Client: A tyrosine sits amid a largely helical site on OsmC, the osmotically inducible protein from Gammaproteobacteria, and a nanobody covers it.

The target is: MANKEFNLKLNASYKDDKNTIDALSILVKTDNGWEDLNLDIRSPGFLLFINGLFSCQHLYMRINSAECGVILESSEGELNITTNDNWEIQSAKINFTAKIKSGTLSESNLTYIIERMKHCPVSSNLPKHINLQNRVSFI

The starting nanobody is: EVQLVESGGGLVQAGGSLRLFCAASGFTSDDYLYAWLRQAPGKRREWVALIRDDGKTYYADSVKDRFTISRDNAKNTVSLQMNSLKPEDTAIYFCARDEGDPNRLWGQGTQVTVSS

Backbone model:
């Protein structure tokens, strides 16, 4: 079966000890390369859905980092989803690389952040056969 | 309306044990993730223990092997067994539950004081 591919890219900067977003850019991969993601009710529903998943994961990554005292300068994110011809998700991967401004990351804090991300509302409501692979690297 | 109510706090000597309880009133389900957090005077609130909807547990380094989180879905309760207590465990302990929005449902907290 032919696979359909969906790719989003995120860049964010943060401005306080709660990791509040200061600047944000989200791009979508098209035939013309990476273009600004502009969504409204006219947008394809699947694109709205996968952006909702990406947004929820980013929210949980940044707020739970702050809860552990890990204050971020910036982050980069990638969402990579493939489907078959029937729009059934075959692979779902979200990766963040977060640049620490201050604070110390421990192994237990990293585990806490990841587990909280798995319980974000959007990912928690995915069909159980979909295995979202999420990863956060702190630099 | 759903509320979380913590209980079981008190004064205990170092080396002793306490068991905290968190009761959820109102509608609830097995799908919630629960956590215990604590806040000592002048310090940030810190996570202590986490229990997933599938029962898997995680602990902060400072309490690993001394504290045990558990849940009883039939009674809508979560508990924290605290053994080998140390003076640095003195804090207000909070139960928290994820509600499907970025704000968690919090209890009002229960004081634990460990005397040397």
């Amino acid at each position: 079966m032919a696979n359909k591919e969906f790719n989003l890219k995120l860049n964010a900067s943060y401005k306080d000890d709660k990791n509040t977003i200061d600047a944000l850019s989200i791009l979508v991969k098209t035939d013309n390369g990476w273009e600004d993601l502009n969504l409204d009710i006219r947008s394809p529903g699947f694109l709205l859905f996968i952006n909702g998943l990406f947004s929820c994961q980013h929210l949980y990554m940044r707020i739970n980092s702050a809860e552990c005292g890990v204050i971020l300068e910036s982050s980069e994110g990638e969402l990579n989803i493939t489907t078959n011809d029937n729009w059934e998700i075959q692979s779902a991967k979200i990766n963040f690389t977060a640049k620490i401004k201050s604070g110390t990351l421990s192994e237990s804090n990293l585990t806490y952040i990841i587990e909280r991300m798995k319980h974000c509302p959007v990912s928690s409501n995915l069909p159980k056969h979909i295995n979202l692979q999420n990863r956060v690297s702190f630099i | 309306e759903v509320q979380l109510v913590e209980s079981g706090g008190g004064l205990v000597q170092a080396g002793g044990s306490l068991r905290l309880f968190c009761a959820a009133s109102g509608f609830t389900s097995d799908d919630y993730l629960y956590a215990w957090l604590r806040q000592a005077p002048g310090k940030r609130r810190e996570w202590v223990a986490l229990i997933r909807d599938d029962g898997k547990t995680y602990y902060a380094d400072s309490v690993k092997d001394r504290f045990t989180i558990s849940r009883d879905n039939a009674k809508n309760t979560v508990s924290l067994q605290m053994n080998s207590l140390k003076p640095e465990d003195t804090a207000i302990y909070f139960c928290a539950r994820d509600e499907g929005d970025p704000n968690r449902l919090w209890g009002q907290g229960t004081q634990v004081t460990v005397s040397s």

Consultant: That is target Y112, numbering sequentially along each chain rather than by an antibody scheme. Binder W47, L50 and R104 all meet it, and the target's charged E67, E115 and R116 lie nearby. All structures and binding effects here are computed, not measured.

Client: In the first trial, do the binder mutations L50W and Y58D weaken or strengthen the association?

Consultant: They are predicted to weaken it greatly. Binder L50 rests against target Y112 and E115, while binder Y58 lies against T111 and hydrogen-bonds to E115. The variant has no reliable pose. Tryptophan may crowd the patch, and aspartate may repel E115.

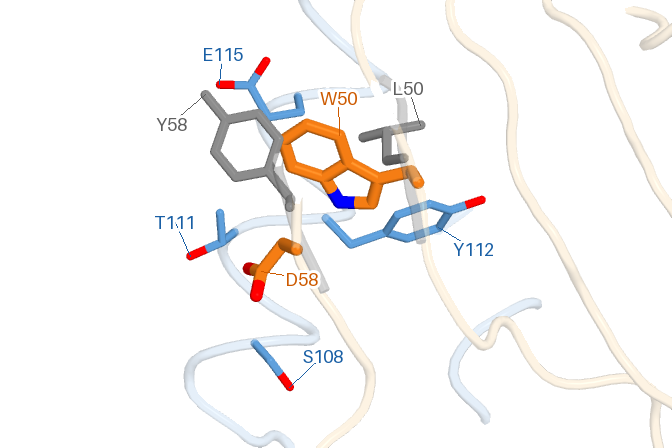
L50W and Y58D near target T111, Y112 and E115, with old side chains gray, new ones orange and target residues blue. Here and below, any dashes link polar atoms that lie close in one sampled model; the text counts only contacts that most of the models share.

Client: If we make L33F and D98Q, do we lose affinity?

Consultant: Yes, predicted affinity falls sharply. Binder L33 in CDR1 contacts target H119, and binder D98 in CDR3 forms a salt bridge with target R116. Added bulk or lost charge could explain why no dependable pose emerges.

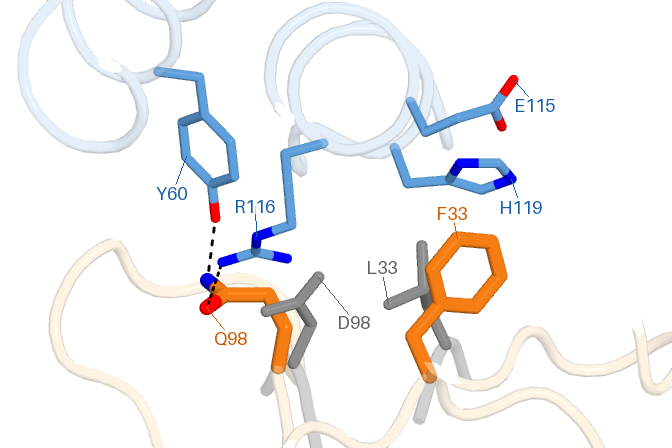
L33F and D98Q near target R116 and H119.

Client: Do L50K, Y58R, Y59F and P102R strengthen or weaken the complex?

Consultant: They weaken it greatly in the model, leaving its geometry uncertain. Binder Y59 only grazes target S108, but binder P102 rests on target L59. Long, charged side chains at 50, 58 and 102 may be poor substitutes for nonpolar contact, even with target E115 nearby.

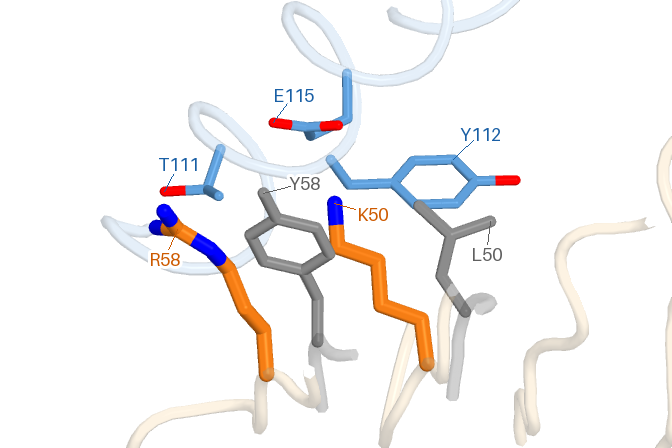
L50K and Y58R near target T111, Y112 and E115.

Client: Which way do Y58G and P102S shift affinity?

Consultant: Steeply downward, by prediction, with no trustworthy pose. Both remove rings that cover target surface, at T111 and E115 and at L59 respectively, and both may loosen the binder's backbone.

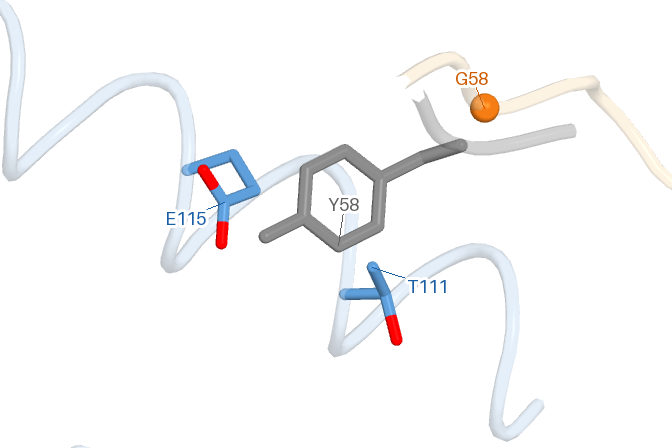
Y58G near target T111 and E115.

Client: Do R52H and Y58K weaken or strengthen the association?

Consultant: The prediction is much weaker association. Binder R52 in CDR2 forms a salt bridge with target E115, despite the like charge of target K118 nearby. Histidine is shorter and mostly neutral, and lysine lacks the ring of Y58, but no firm pose tells us which matters.

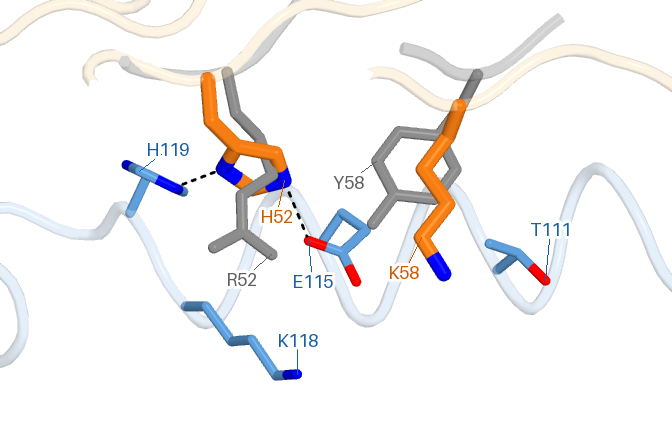
R52H and Y58K near target E115 and K118.

Client: With L33E, L50F, D53G and D101E, do we lose affinity?

Consultant: Yes, predicted affinity falls, and the binder cannot be placed reliably. Binder D53 only brushes target H119, and binder D101 bonds to target Y60 through its backbone. Replacing the two contacting leucines seems the likelier cause, though nothing isolates it.

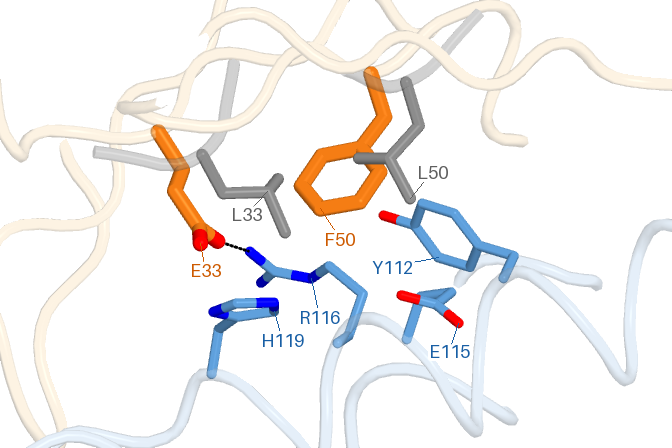
L33E and L50F near target Y112, E115 and H119.

Client: Do D53N, D98Q, G100I and P102F strengthen or weaken the complex?

Consultant: The modelled complex is far weaker, without a credible pose. Binder 98 loses the charge that pairs with target R116. Bulky residues at binder 100 and 102, beside target P121 and L59, may also distort CDR3.

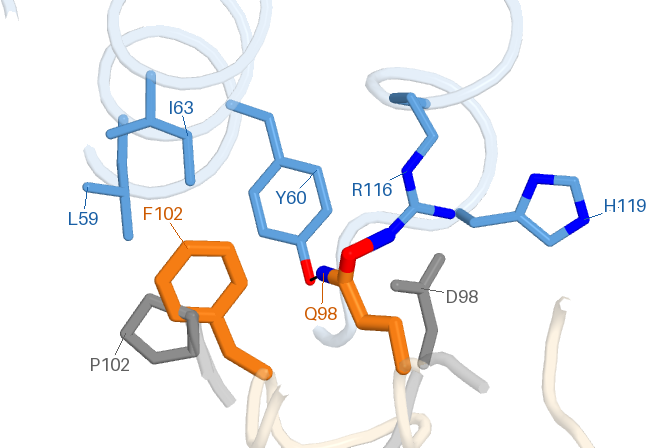
D98Q and P102F near target L59, Y60 and R116.

Client: Which way do L33I and Y58W shift affinity?

Consultant: Downward; affinity likely drops. Both keep their chemical class, yet the pose becomes doubtful. Perhaps shape matters against target H119, T111 and E115, and tryptophan also lacks tyrosine's hydroxyl.

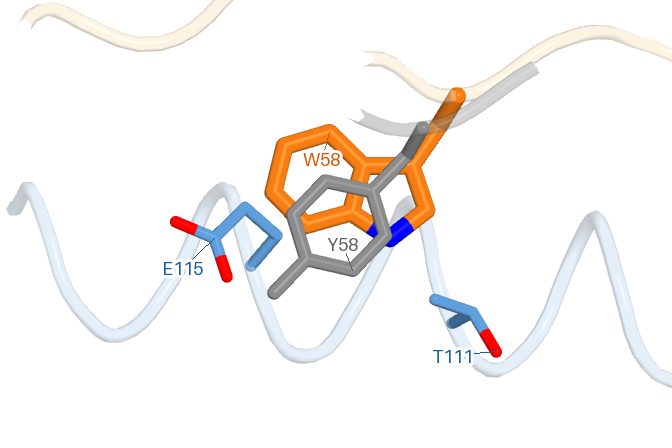
Y58W near target T111 and E115.

Client: Do D31T, Y58F, D98E and R104I weaken or strengthen the association?

Consultant: They are expected to weaken it greatly, and no pose is convincing. Binder D31 scarcely reaches target H119. Isoleucine cannot reproduce the salt bridge from binder R104 to target E67 or its hydrogen bond to Y112. Binder 58 also loses its hydroxyl and the acid at 98 lengthens, so the cause is unresolved.

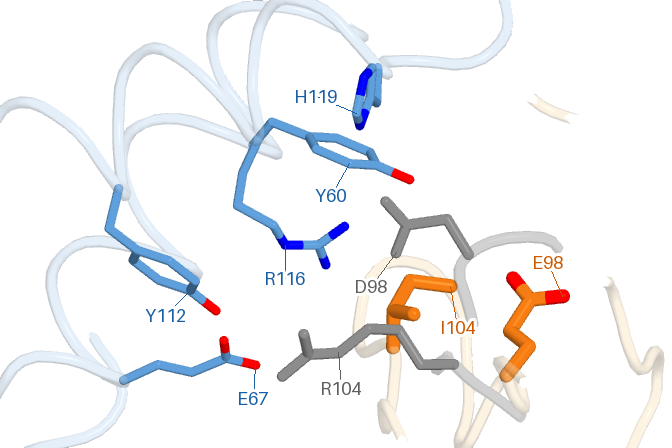
D98E and R104I near target E67, Y112 and R116.

Client: If we make D31S and L50I, do we lose affinity?

Consultant: No, predicted affinity is about the same. Binder S31 gives up a marginal contact with target H119, and binder I50 still lies against target Y112 and E115, suggesting that a similar aliphatic side chain fits. The starting nanobody remains the best design so far.

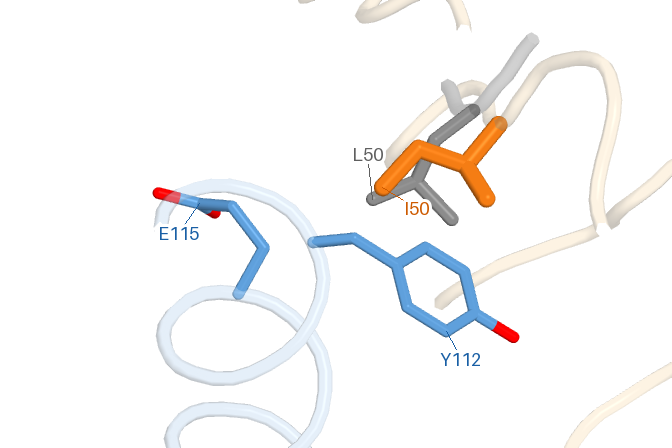
L50I near target Y112 and E115.

Client: Do D54P, G55E, P102F and N103L strengthen or weaken the complex?

Consultant: They are predicted to weaken it, leaving the pose uncertain. Of these binder residues, only P102 has a steady contact, with target L59. Altered loop shapes are possible, but the contacts explain little.

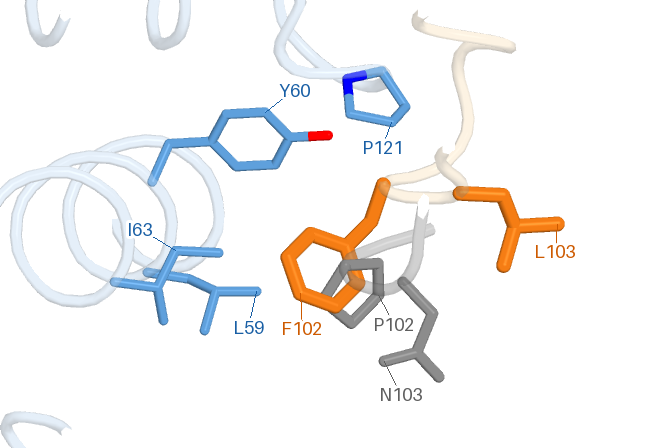
P102F and N103L near target L59, Y60 and I63.

Client: Which way do E99A and R104H shift affinity?

Consultant: Strongly upward in the prediction, so both are carried forward. Binder E99 has no steady contact, whereas A99 lightly touches target Y60, N64 and R116. Binder H104 has no steady partner, giving up arginine's bonds to target E67 and Y112 but also its closeness to positively charged R116.

Elsewhere, binder W47 gains a backbone hydrogen bond with target E67 and contact with C68. Binder R44 loses its bond to target A66, and binder D98 its salt bridge. Relief of repulsion may let the binder settle differently, but neither mutation is isolated.

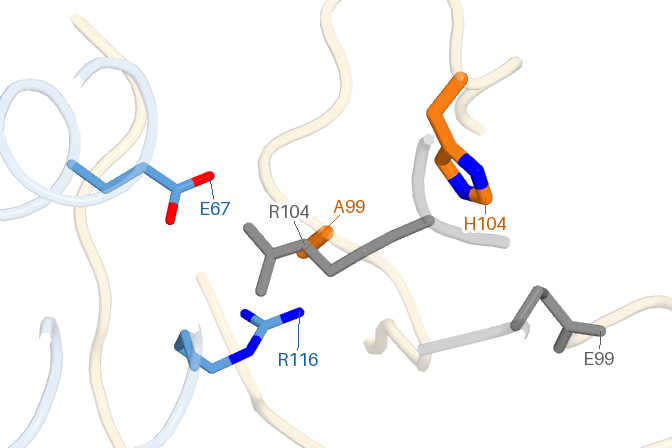
E99A and R104H near target E67 and R116.

Client: On that design, do L33E and Y59S weaken or strengthen the association?

Consultant: They weaken it greatly in the model. Binder L33 lies against target E115, R116 and H119. Glutamate keeps the H119 contact and gains a salt bridge with R116, while binder S59 loses a faint contact with target S108. Placing an acid near E115 may cost more than the bridge returns.

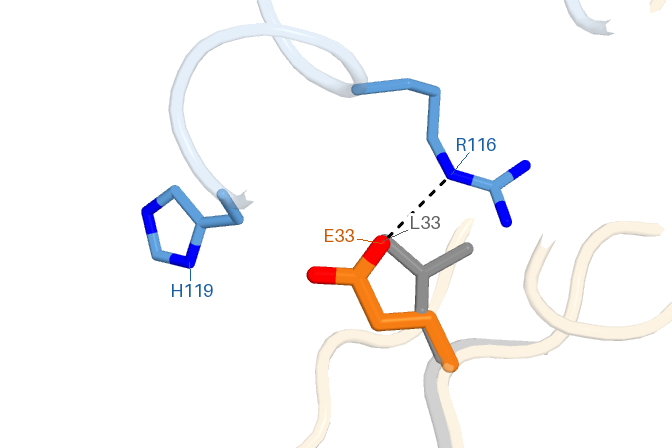
L33E near target R116 and H119.

Client: With G55E, Y59R, D98P and N103I, do we lose affinity?

Consultant: No, we gain a great deal of predicted affinity, and all four enter the best design so far. Binder I103, where asparagine has no steady contact, nestles against target L59, Y60 and I63, and its backbone hydrogen-bonds to Y60 and R116. Binder 98 trades glancing contacts with target Y60 and R116 for proline against H119.

Binder R45 also gains a salt bridge with target E67, and binder H104 now hydrogen-bonds to E67 and R116. Contacts at binder 55 and 59 are unchanged, so I infer that CDR3 contributes most, by covering a hydrophobic patch.

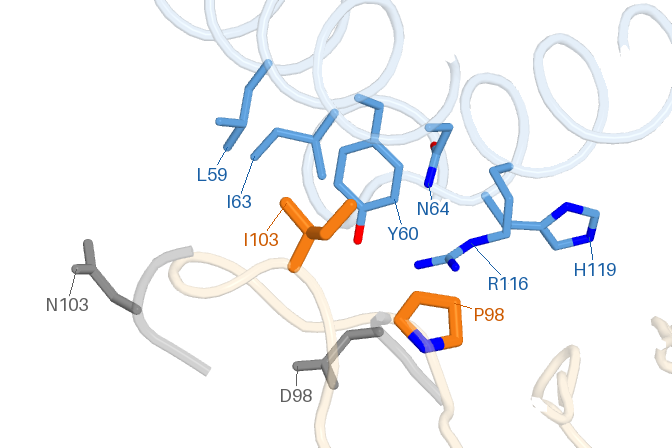
D98P and N103I near target L59, Y60, I63, R116 and H119.

Client: Do L33P, L50R, Y58W and G100R then strengthen or weaken the complex?

Consultant: The computed complex is much weaker, with no reliable placement. The first three alter binder contacts with target H119, Y112, E115 and T111. Arginine at binder 100 may also be too large beside target L59 and P121.

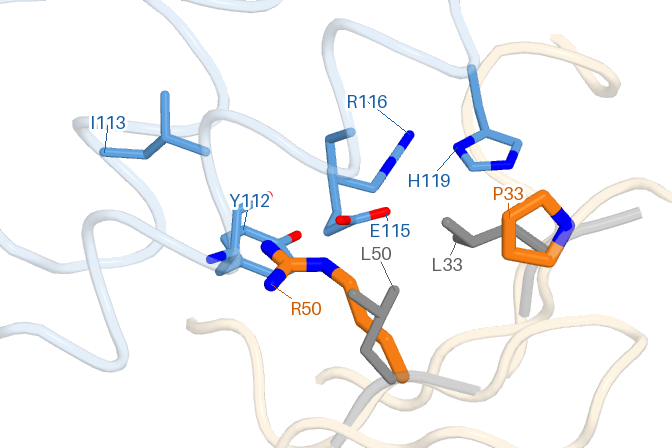
L33P and L50R near target Y112, E115 and H119.

Client: Which way do Y58K and A99Y shift affinity?

Consultant: Downward; affinity likely drops a long way, and the pose is unresolved. Lysine removes the binder's ring from target T111 and E115. The backbone of binder A99 now bonds to target Y60, a close approach that tyrosine might obstruct.

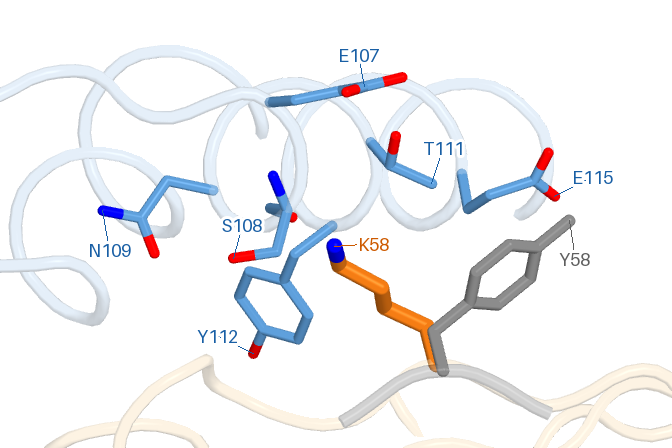
Y58K near target T111 and E115.

Client: Do P98D, A99E, I103L and H104R weaken or strengthen the association?

Consultant: They are predicted to weaken it greatly. Binder D98 and R104 recover their salt bridges with target R116 and E67, and binder R44 bonds to the backbones of target D17 and A66. However, R104 again sits by the like charge of R116, binder R45 loses its bridge to E67, and binder E99 loses the bond to target Y60. Binder L103 merely grazes Y60. The restored bridges apparently cannot replace the close fit of CDR3.

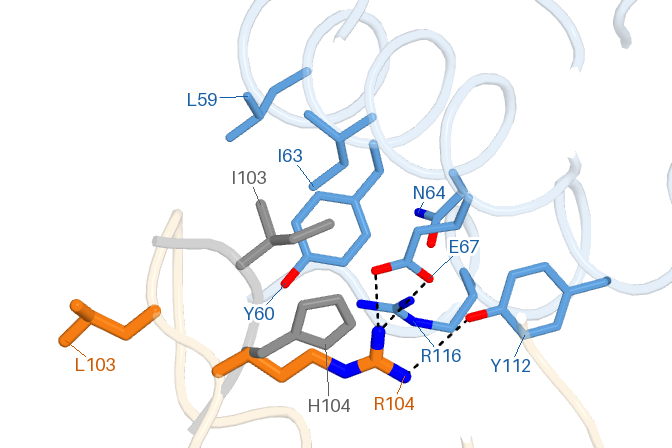
I103L and H104R near target L59, Y60, I63, E67 and R116.

Client: Which design is best overall?

Consultant: The one carrying G55E, Y59R, D98P, E99A, N103I and R104H. It has a confidently modelled interface and is predicted to bind far better than the start.

Its sequence is: EVQLVESGGGLVQAGGSLRLFCAASGFTSDDYLYAWLRQAPGKRREWVALIRDDEKTYRADSVKDRFTISRDNAKNTVSLQMNSLKPEDTAIYFCARPAGDPIHLWGQGTQVTVSS

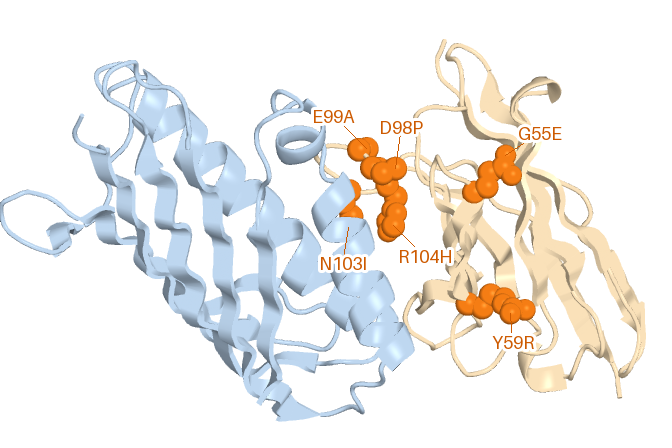
The final complex, with the target pale blue, the binder pale orange and side chains that differ from the start as orange spheres.

Client: What does this target want from a binder?

Consultant: The predictions favor hydrophobic cover for target L59, Y60 and I63, supplied by binder I103, with backbone bonds from binder 99 and 103. They favor proline at binder 98, a small residue at 99 and histidine at 104, between target E67 and R116.

Around target Y112 and E115, they favor retaining binder W47, leucine or isoleucine at 50, R52 and Y58. Binder L33 covers target H119, and binder R45 pairs with target E67.

They argue against bulk or charge at binder 33 and 50, replacing Y58, and trading a close fit for salt bridges. Since the mutations all come in groups, these preferences for single positions remain inferences.